The starting design was a 90-residue minibinder of four helices, set against the single-stranded DNA-binding protein of an unclassified Pseudactinotalea. All structures described here were modelled, and every verdict on binding is a prediction drawn from those models rather than a measurement.

Target sequence: MSEDIQMSEALHGHVGTDPKATRTASGSTRVTFRLGVAQRVQNIEGEWADGTPTYVTVAMYGASAERTAARVRKGDNLIVAGRLHSFEVTDETNGPRALKEFRASRVGFDLNITNLTPDRPTGAPSAHANTGTVPQVANGPASPPADPSAAAAPGMSM

Starting design: SYLKKLIKLLKKILNKLLKKNHKKIIKKVIKKIEKKYKKGEDKLTKKEAKEAAKDLSNLEEELLKYGDASEEVQDFMFFLDDHPEAIKNQ

Modelled complex:
């Protein structure tokens, strides 16, 4: 059971407002922004077209939220992973209203839209050539026979 | 009770942690809350809530390198923000 792949819900869209950071009563940072999720609509002839985006508030807490607020701006195209949460608020004028909030744990740029290449370390480990090319190491006439199969790596170590 | 729910959330975080020093932090938070729960209490003080949230925020910062437990830490933080009544008014 716990070895199963855990799955999260995901949305993708464009950032509609710059992220806003506030401090909670417990001292954590809460970050919110609006995400415009594209809608596809079908006309009466069966053809699909883009509709007006639906906006949802994305919320996060803590260090990941601070990182998001530092790096994300209005107009960015994101994929967010987490869970859609529905709740109710009461407005004195309009009565109870249902609201939705996407509670995100991960944020990434949508590479289908954002031309982005990550900065990769140039010092990725390269193996020094194994000097285990010692096909001729045991020069003992009375030595037990060695298995000859391991010796001949052609890698001229440099 | 709110303390029982908090303990359950913290145990979910603990189950996903890889490093011993990270586990020690969460086990300490769990132990403090379990002690209160066993005494029949059902709320945290403001100081206790701030300390727990700070410990988890610091832990999350370390976890950003791995992405482990990030959803579970968010769940804990959301619970505290969703339920101000779980914290004593003093």
């Amino acid at each position: 059971m716990s070895e199963d792949i855990q799955m999260s819900e995901a949305l993708h869209g464009h950032v509609g407002t710059d992220p806003k950071a506030t401090r909670t009563a417990s001292g954590s940072t809460r970050v919110t922004f609006r995400l415009g999720v594209a809608q596809r609509v079908q006309n009466i002839e069966g053809e699909w077209a883009d509709g007006t985006p639906t906006y949802v508030t994305v919320a996060m807490y803590g260090a990941s939220a601070e990182r998001t607020a530092a790096r994300v701006r209005k107009g960015d195209n994101l994929i967010v992973a987490g869970r859609l949460h529905s709740f109710e608020v009461t407005d004195e004028t309009n009565g109870p209203r249902a609201l939705k909030e996407f509670r995100a744990s991960r944020v990434g740029f949508d590479l289908n839209i954002t031309n982005l290449t990550p900065d990769r370390p140039t010092g990725a480990p390269s193996a020094h050539a194994n000097t285990g090319t010692v096909p001729q190491v045991a020069n003992g006439p009375a030595s037990p026979p060695a298995d000859p199969s391991a010796a001949a790596a052609p890698g001229m170590s440099m | 009770s709110y303390l029982k729910k908090l303990i359950k959330l913290l145990k979910k975080i603990l189950n996903k942690l890889l490093k011993k020093n990270h586990k020690k932090i969460i086990k300490k938070v769990i132990k403090k809350i379990e002690k209160k729960y066993k005494k029949g209490e059902d709320k945290l003080t403001k100081k206790e809530a701030k300390e727990a949230a700070k410990d988890l925020s610091n832990l999350e910062e370390e976890l950003l390198k791995y992405g482990d437990a990030s959803e579970e830490v968010q769940d804990f933080m959301f619970f505290l923000d969703d339920h101000p009544e779980a914290i004593k008014n003093q």

Helices 3 and 4 made most of the interface. On helix 4, the binder's Gln74, Met77, Phe78 and Asp81 gathered around the target's Tyr61, a strand residue, while Asp81 and Asp82 formed salt bridges with target Arg30 and Arg103, respectively. On helix 3, Glu60 hydrogen-bonded to target Ala63 and Ser64, and Lys50 rested on a target loop at Ser26. From helix 1, Lys16 reached target Gln6.

The model suggested that K50R+S57N+K65P enhanced recognition of the target. All three changes lay in helix 3. Ser57 had only grazed the target, whereas the longer Asn57 hydrogen-bonded to target Ser28. Arg50 lay against target Ser26 as the lysine had, and position 65 made no lasting contact in either form. The new hydrogen bond was a plausible source of the gain, though it was not tested alone. This variant became the running best.

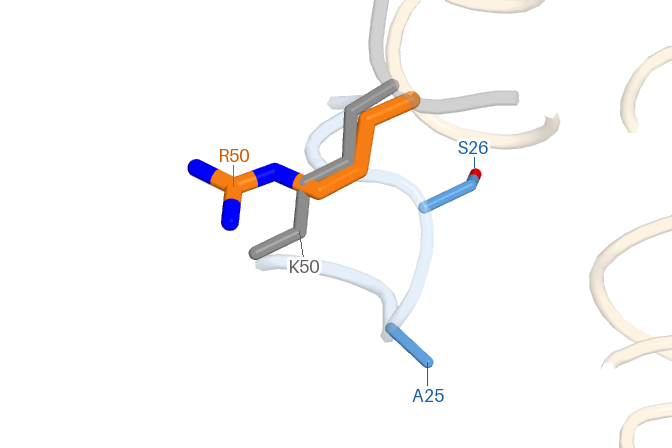
K50R beside target Ala25 and Ser26, with the old side chain in gray, the new one in orange and target residues in blue. These views use one predicted model apiece and draw its polar contacts as dashes; the discussion ignores those that don't recur across predictions.

For the mutant V29I+G67V+M77Q, predicted binding was greatly diminished. Gln77 still lay on target Tyr61 and gained a hydrogen bond to target Ser28, but the binder's Asn57 lost its own bond to that serine. Ile29 in helix 2 stayed off the interface, and Val67 in the loop before helix 4 merely brushed target Arg106. A polar amide may have covered the tyrosine less well than methionine, or the loop may have needed glycine's flexibility.

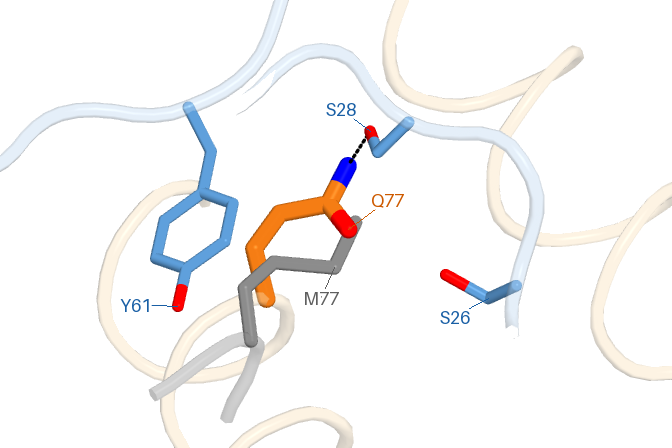
M77Q with target Ser26, Ser28 and Tyr61.

For K11E+L64I+E71L, the computed verdict was improved binding relative to the running best. In helix 3, Leu64 had touched target Ser64; Ile64 instead lay against target Ala63 and Arg67, with a backbone hydrogen bond to target Arg106. In helix 4, Glu71 gave up a hydrogen bond to target Ser8 and a salt bridge with target Arg83, and the leucine settled against Gly82 and Arg83 of the target. Position 11, in helix 1, remained out of contact. Exposed salt bridges often barely repay the cost of shedding water, so compact nonpolar packing may have served better here. All three changes were carried forward.

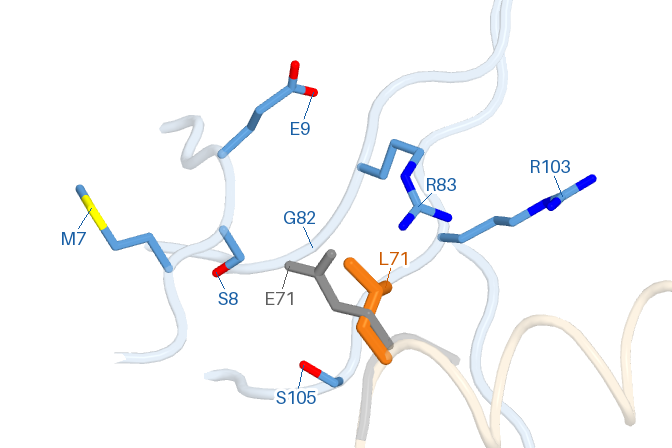
E71L among target Ser8, Gly82, Arg83 and their neighbours.

The predicted consequence of R50N+L71Q+D75S was greatly weakened binding. Asp75, in helix 4, had formed salt bridges with target Arg83 and Arg103, and the short, neutral serine reached neither. Gln71 only skimmed the surface on which leucine had rested, while Asn50 met target Ser26 through a hydrogen bond between backbones. Losing both charge pairing and packing along helix 4 was the likely cause.

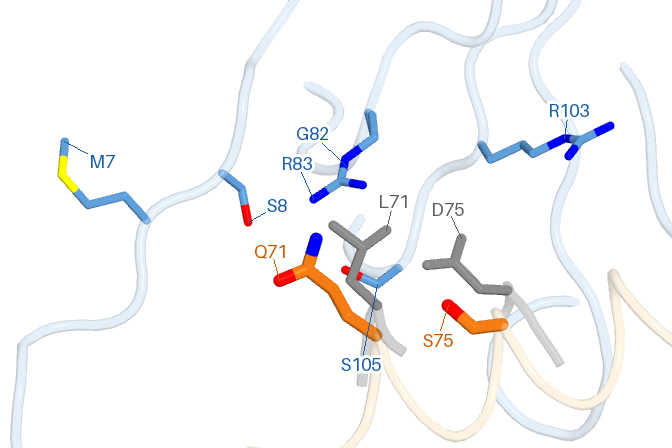
L71Q and D75S facing target Gly82, Arg83 and Arg103.

In terms of predicted binding, E60Q+D75E+M77R was a long step backward from the running best. The binder could not be placed reliably, so only the former contacts offered clues. Glu60 had bonded to the backbone of target Ala63 and Ser64 at the start of a helix, where a negative charge is generally welcome, and glutamine removed that charge. Glu75 kept its charge but lengthened its reach, and Arg77 brought a positive group to an arginine-rich face of the target. Any of these could have contributed.

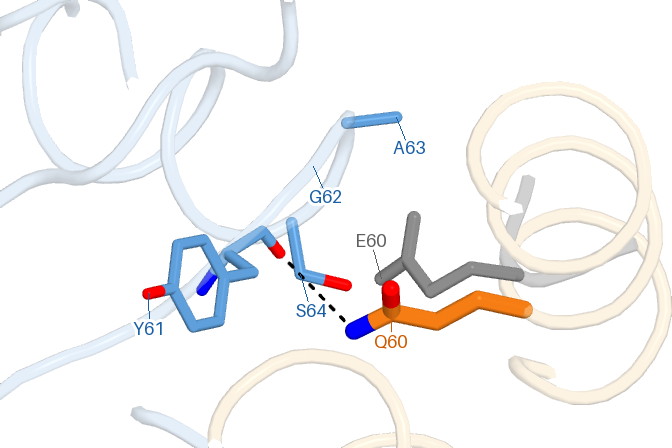
E60Q beside target Tyr61, Gly62, Ala63 and Ser64.

The model suggested that E72D+D75Q+M77L severely hindered recognition of the target. Again no dependable arrangement of the complex emerged. Of these helix 4 residues, Glu72 had scarcely reached target Arg83, whereas Asp75 had paired with the target's arginines and Met77 had covered target Tyr61. Neutralizing the aspartate and replacing a flexible methionine with a branched leucine were therefore the likelier liabilities.

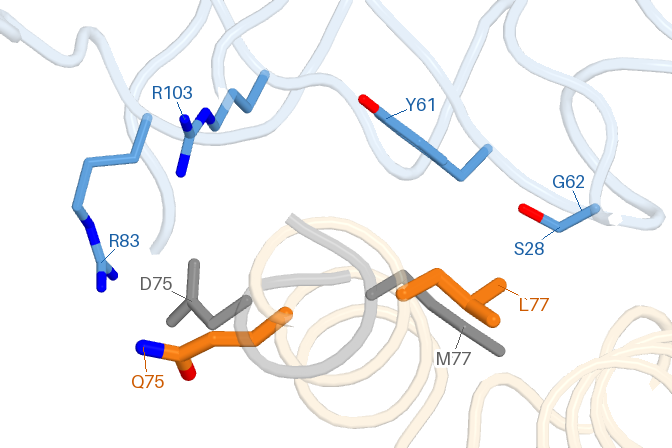
M77L and D75Q with target Tyr61, Arg83 and Arg103.

In the mutant L63W+G67L+E72D, modelled binding fell sharply. Leu67 made new contacts with target Gln6, Met7 and Ser8, but the binder's Lys16 lost its hold on that glutamine, and its Ala53 left target Ser26. Neither Trp63 in helix 3 nor Asp72 engaged the target. As with valine earlier, a side chain in place of Gly67 may have strained the loop, a cost that added contacts need not repay.

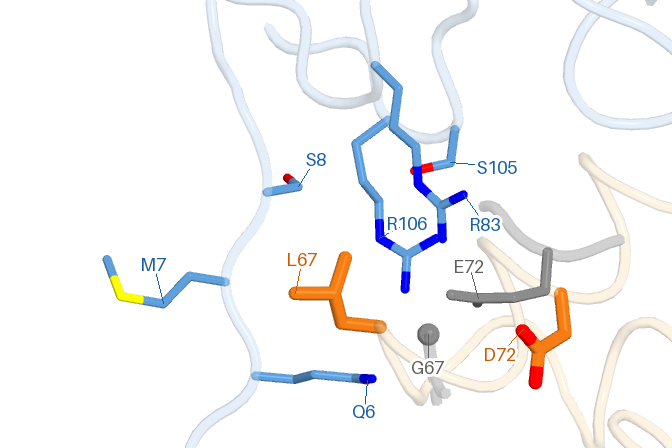
G67L and E72D with target Gln6, Met7, Ser8 and Arg83.

For R50Y+P65A+F78L, the prediction was weakened binding relative to the running best. Phe78 had spanned target Tyr61, Glu101 and Arg103, and the smaller leucine no longer reached the glutamate. Tyr50 touched target Gly27 instead of Ser26, and Ala65 made no lasting contact. The binder's Asp68 gained a salt bridge with target Arg106, but hydrogen bonds to target Gln6 and Ser28 disappeared. The decline may have reflected several modest losses together.

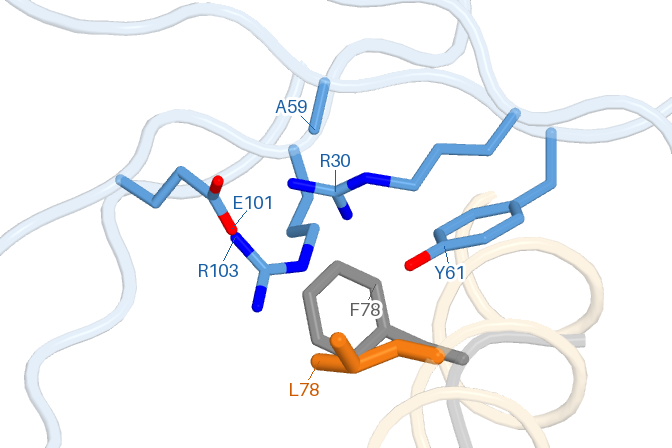
F78L among target Tyr61, Glu101 and Arg103.

The expected consequence of K16S+I64Q+D75Q was much weaker binding. Ser16 hardly reached target Gln6. Gln64 exchanged isoleucine's contacts with target Ala63, Arg67 and Arg106 for a hydrogen bond to target Ser64, and Gln75 lost the aspartate's salt bridges. With separate parts of the interface eroded at once, no single change could be blamed.

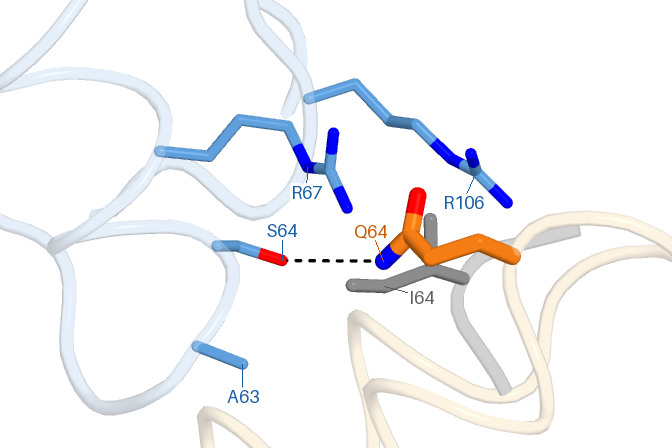
I64Q with target Ala63, Ser64, Arg67 and Arg106.

In terms of modelled binding, N15H+R50S+A53R was a large step back from the running best. No trustworthy bound structure was obtained. Asn15 in helix 1 had been out of contact, but Arg50 and Ala53 had both rested on target Ser26. Where an alanine is close enough to touch a loop, there may be little room for arginine, and serine at position 50 may have been too short to keep the neighbouring contact.

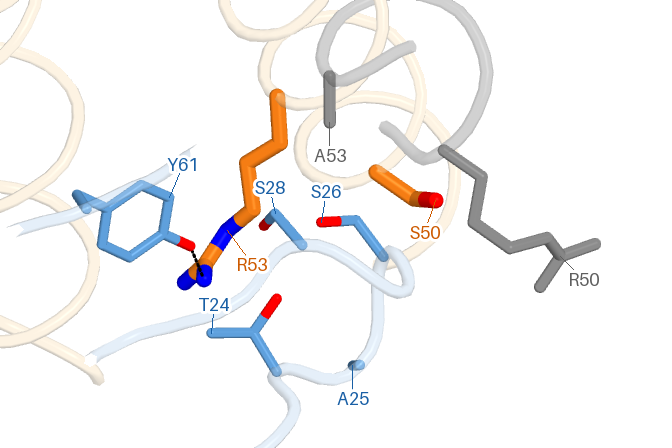
A53R and R50S beside target Thr24, Ala25, Ser26 and Ser28.

The model suggested that R50K+N57W+D68N strongly hindered recognition of the target. Trp57 spread over target Ser28, Thr29, Gly62, Ala63 and Glu66, but lacked the asparagine's hydrogen bond to Ser28. Lys50 still touched target Ser26, and loop residue 68 remained at the fringe of target Gln6, which lost its hydrogen bond with the binder's Lys16. This largely polar patch seemed to suit a small amide better than a broad ring, although the other changes may have shared the cost.

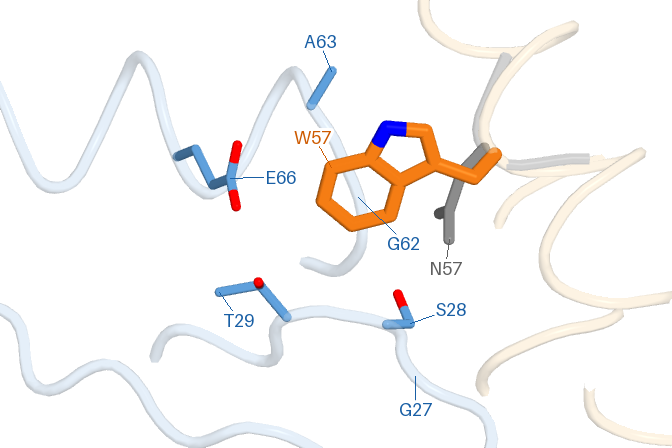
N57W with target Ser28, Thr29, Gly62, Ala63 and Glu66.

For the mutant L44I, predicted binding was enhanced. Position 44 lay in the loop between helices 2 and 3, and neither leucine nor isoleucine made lasting contact with the target. The gain belonged to this change alone, but the contacts did not explain it. Ile44 was carried forward in the running best.

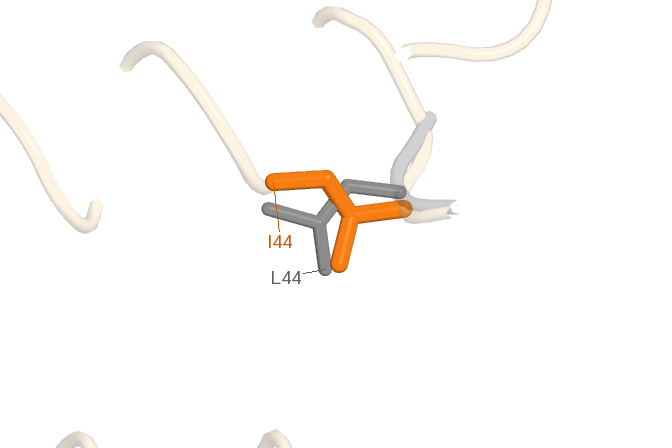
L44I in the binder, with no target residue near enough to be drawn.

For V29I+E62D+F78Y, binding was computed to be weaker than in the running best. Tyr78 met target Tyr61, Glu101 and Arg103 just as phenylalanine had, and positions 29 and 62, in helices 2 and 3, stayed clear of the target. The contacts gave no evident reason for the loss. An unpaired hydroxyl at the interface or aspartate's poorer fit to a helix might have played a part.

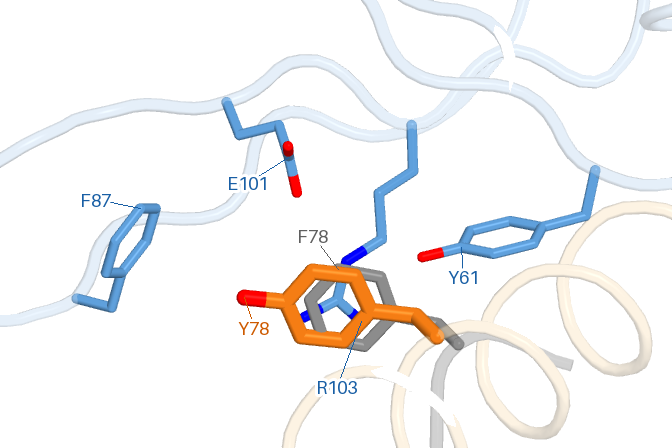
F78Y among target Tyr61, Phe87, Glu101 and Arg103.

The modelled consequence of N57S+L71E+Q74N was greatly weakened binding. Gln74 had hydrogen-bonded to the backbone of target Tyr61 while lying against that residue and target Ser105; the shorter asparagine bonded to the backbone of target Ala104 instead. The other changes restored starting residues. Ser57 lost the bond to target Ser28, and Glu71 recovered its polar contacts with target Ser8 and Arg83. Those contacts, even with a salt bridge from the binder's Asp82 to target Arg103, apparently did not offset the losses.

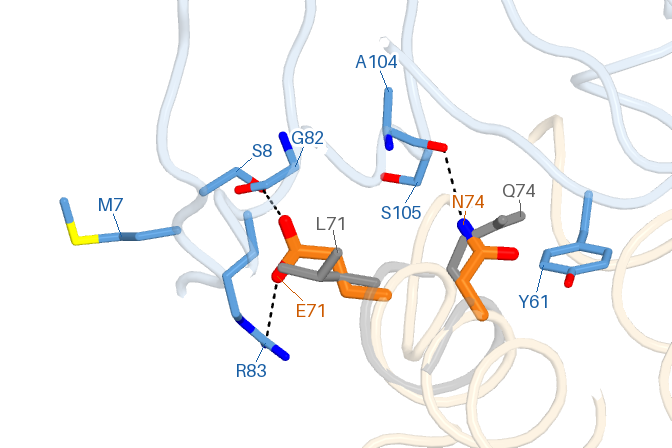
L71E and Q74N with target Ser8, Tyr61, Arg83, Ala104 and Ser105.

In terms of predicted binding, E60A+L71F+Q74S fell far behind the running best. The model found no convincing placement for the binder. Alanine could not supply Glu60's hydrogen bonds to the target helix, and serine was probably too short to replace Gln74 at the backbone of target Tyr61. Phe71 remained nonpolar, but its ring may have fitted less well than leucine.

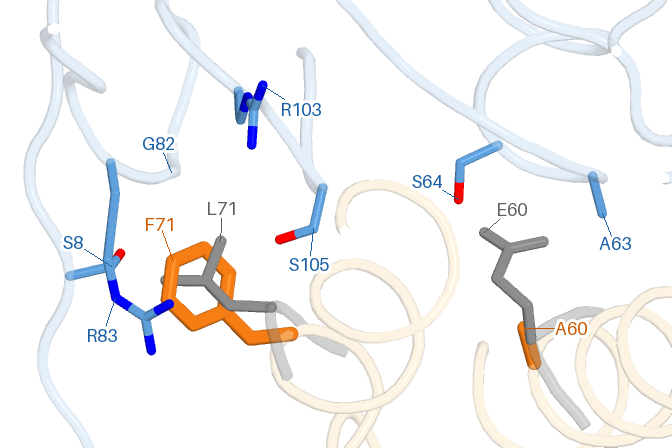
L71F and E60A with target Ala63, Ser64, Gly82 and Arg83.

The best design overall was the one completed by L44I. It carried K50R+S57N+K65P, K11E+L64I+E71L and L44I, and was predicted to bind far better than the starting design, with a confidently modelled interface.

Final design: SYLKKLIKLLEKILNKLLKKNHKKIIKKVIKKIEKKYKKGEDKITKKEAREAAKDLNNLEEELIPYGDASLEVQDFMFFLDDHPEAIKNQ

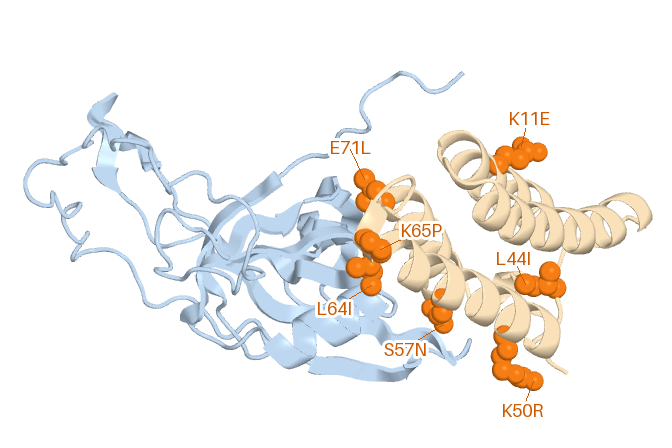
The final complex, with the target in pale blue, the binder in pale orange and side chains that differ from the start as orange spheres.

The predictions favored a binder that enclosed the target's Tyr61 with helix 4: glutamine at 74 to reach its backbone, methionine at 77 and phenylalanine at 78 to lie against it, and aspartate at 81 to bond with both the tyrosine and target Arg30. Beside this core, they favored aspartate at 75 and leucine at 71 against target Arg83. Along helix 3, the preferred set was glutamate at 60 for the start of the target helix, asparagine at 57 for target Ser28, isoleucine at 64 for target Ala63 and Arg67, and arginine at 50 with a small alanine at 53 for target Ser26. The binder's Lys16 held the edge of the site at target Gln6.

The predictions disfavored variants that removed the acids at 60 or 75, shortened Gln74, replaced Met77 or Phe78, or put bulky residues at 53, 57 or 67. These changes all came in groups, so their individual costs remained inferences. Across the series, side chains of matching length, shape and charge appeared to count for more than a larger area of contact.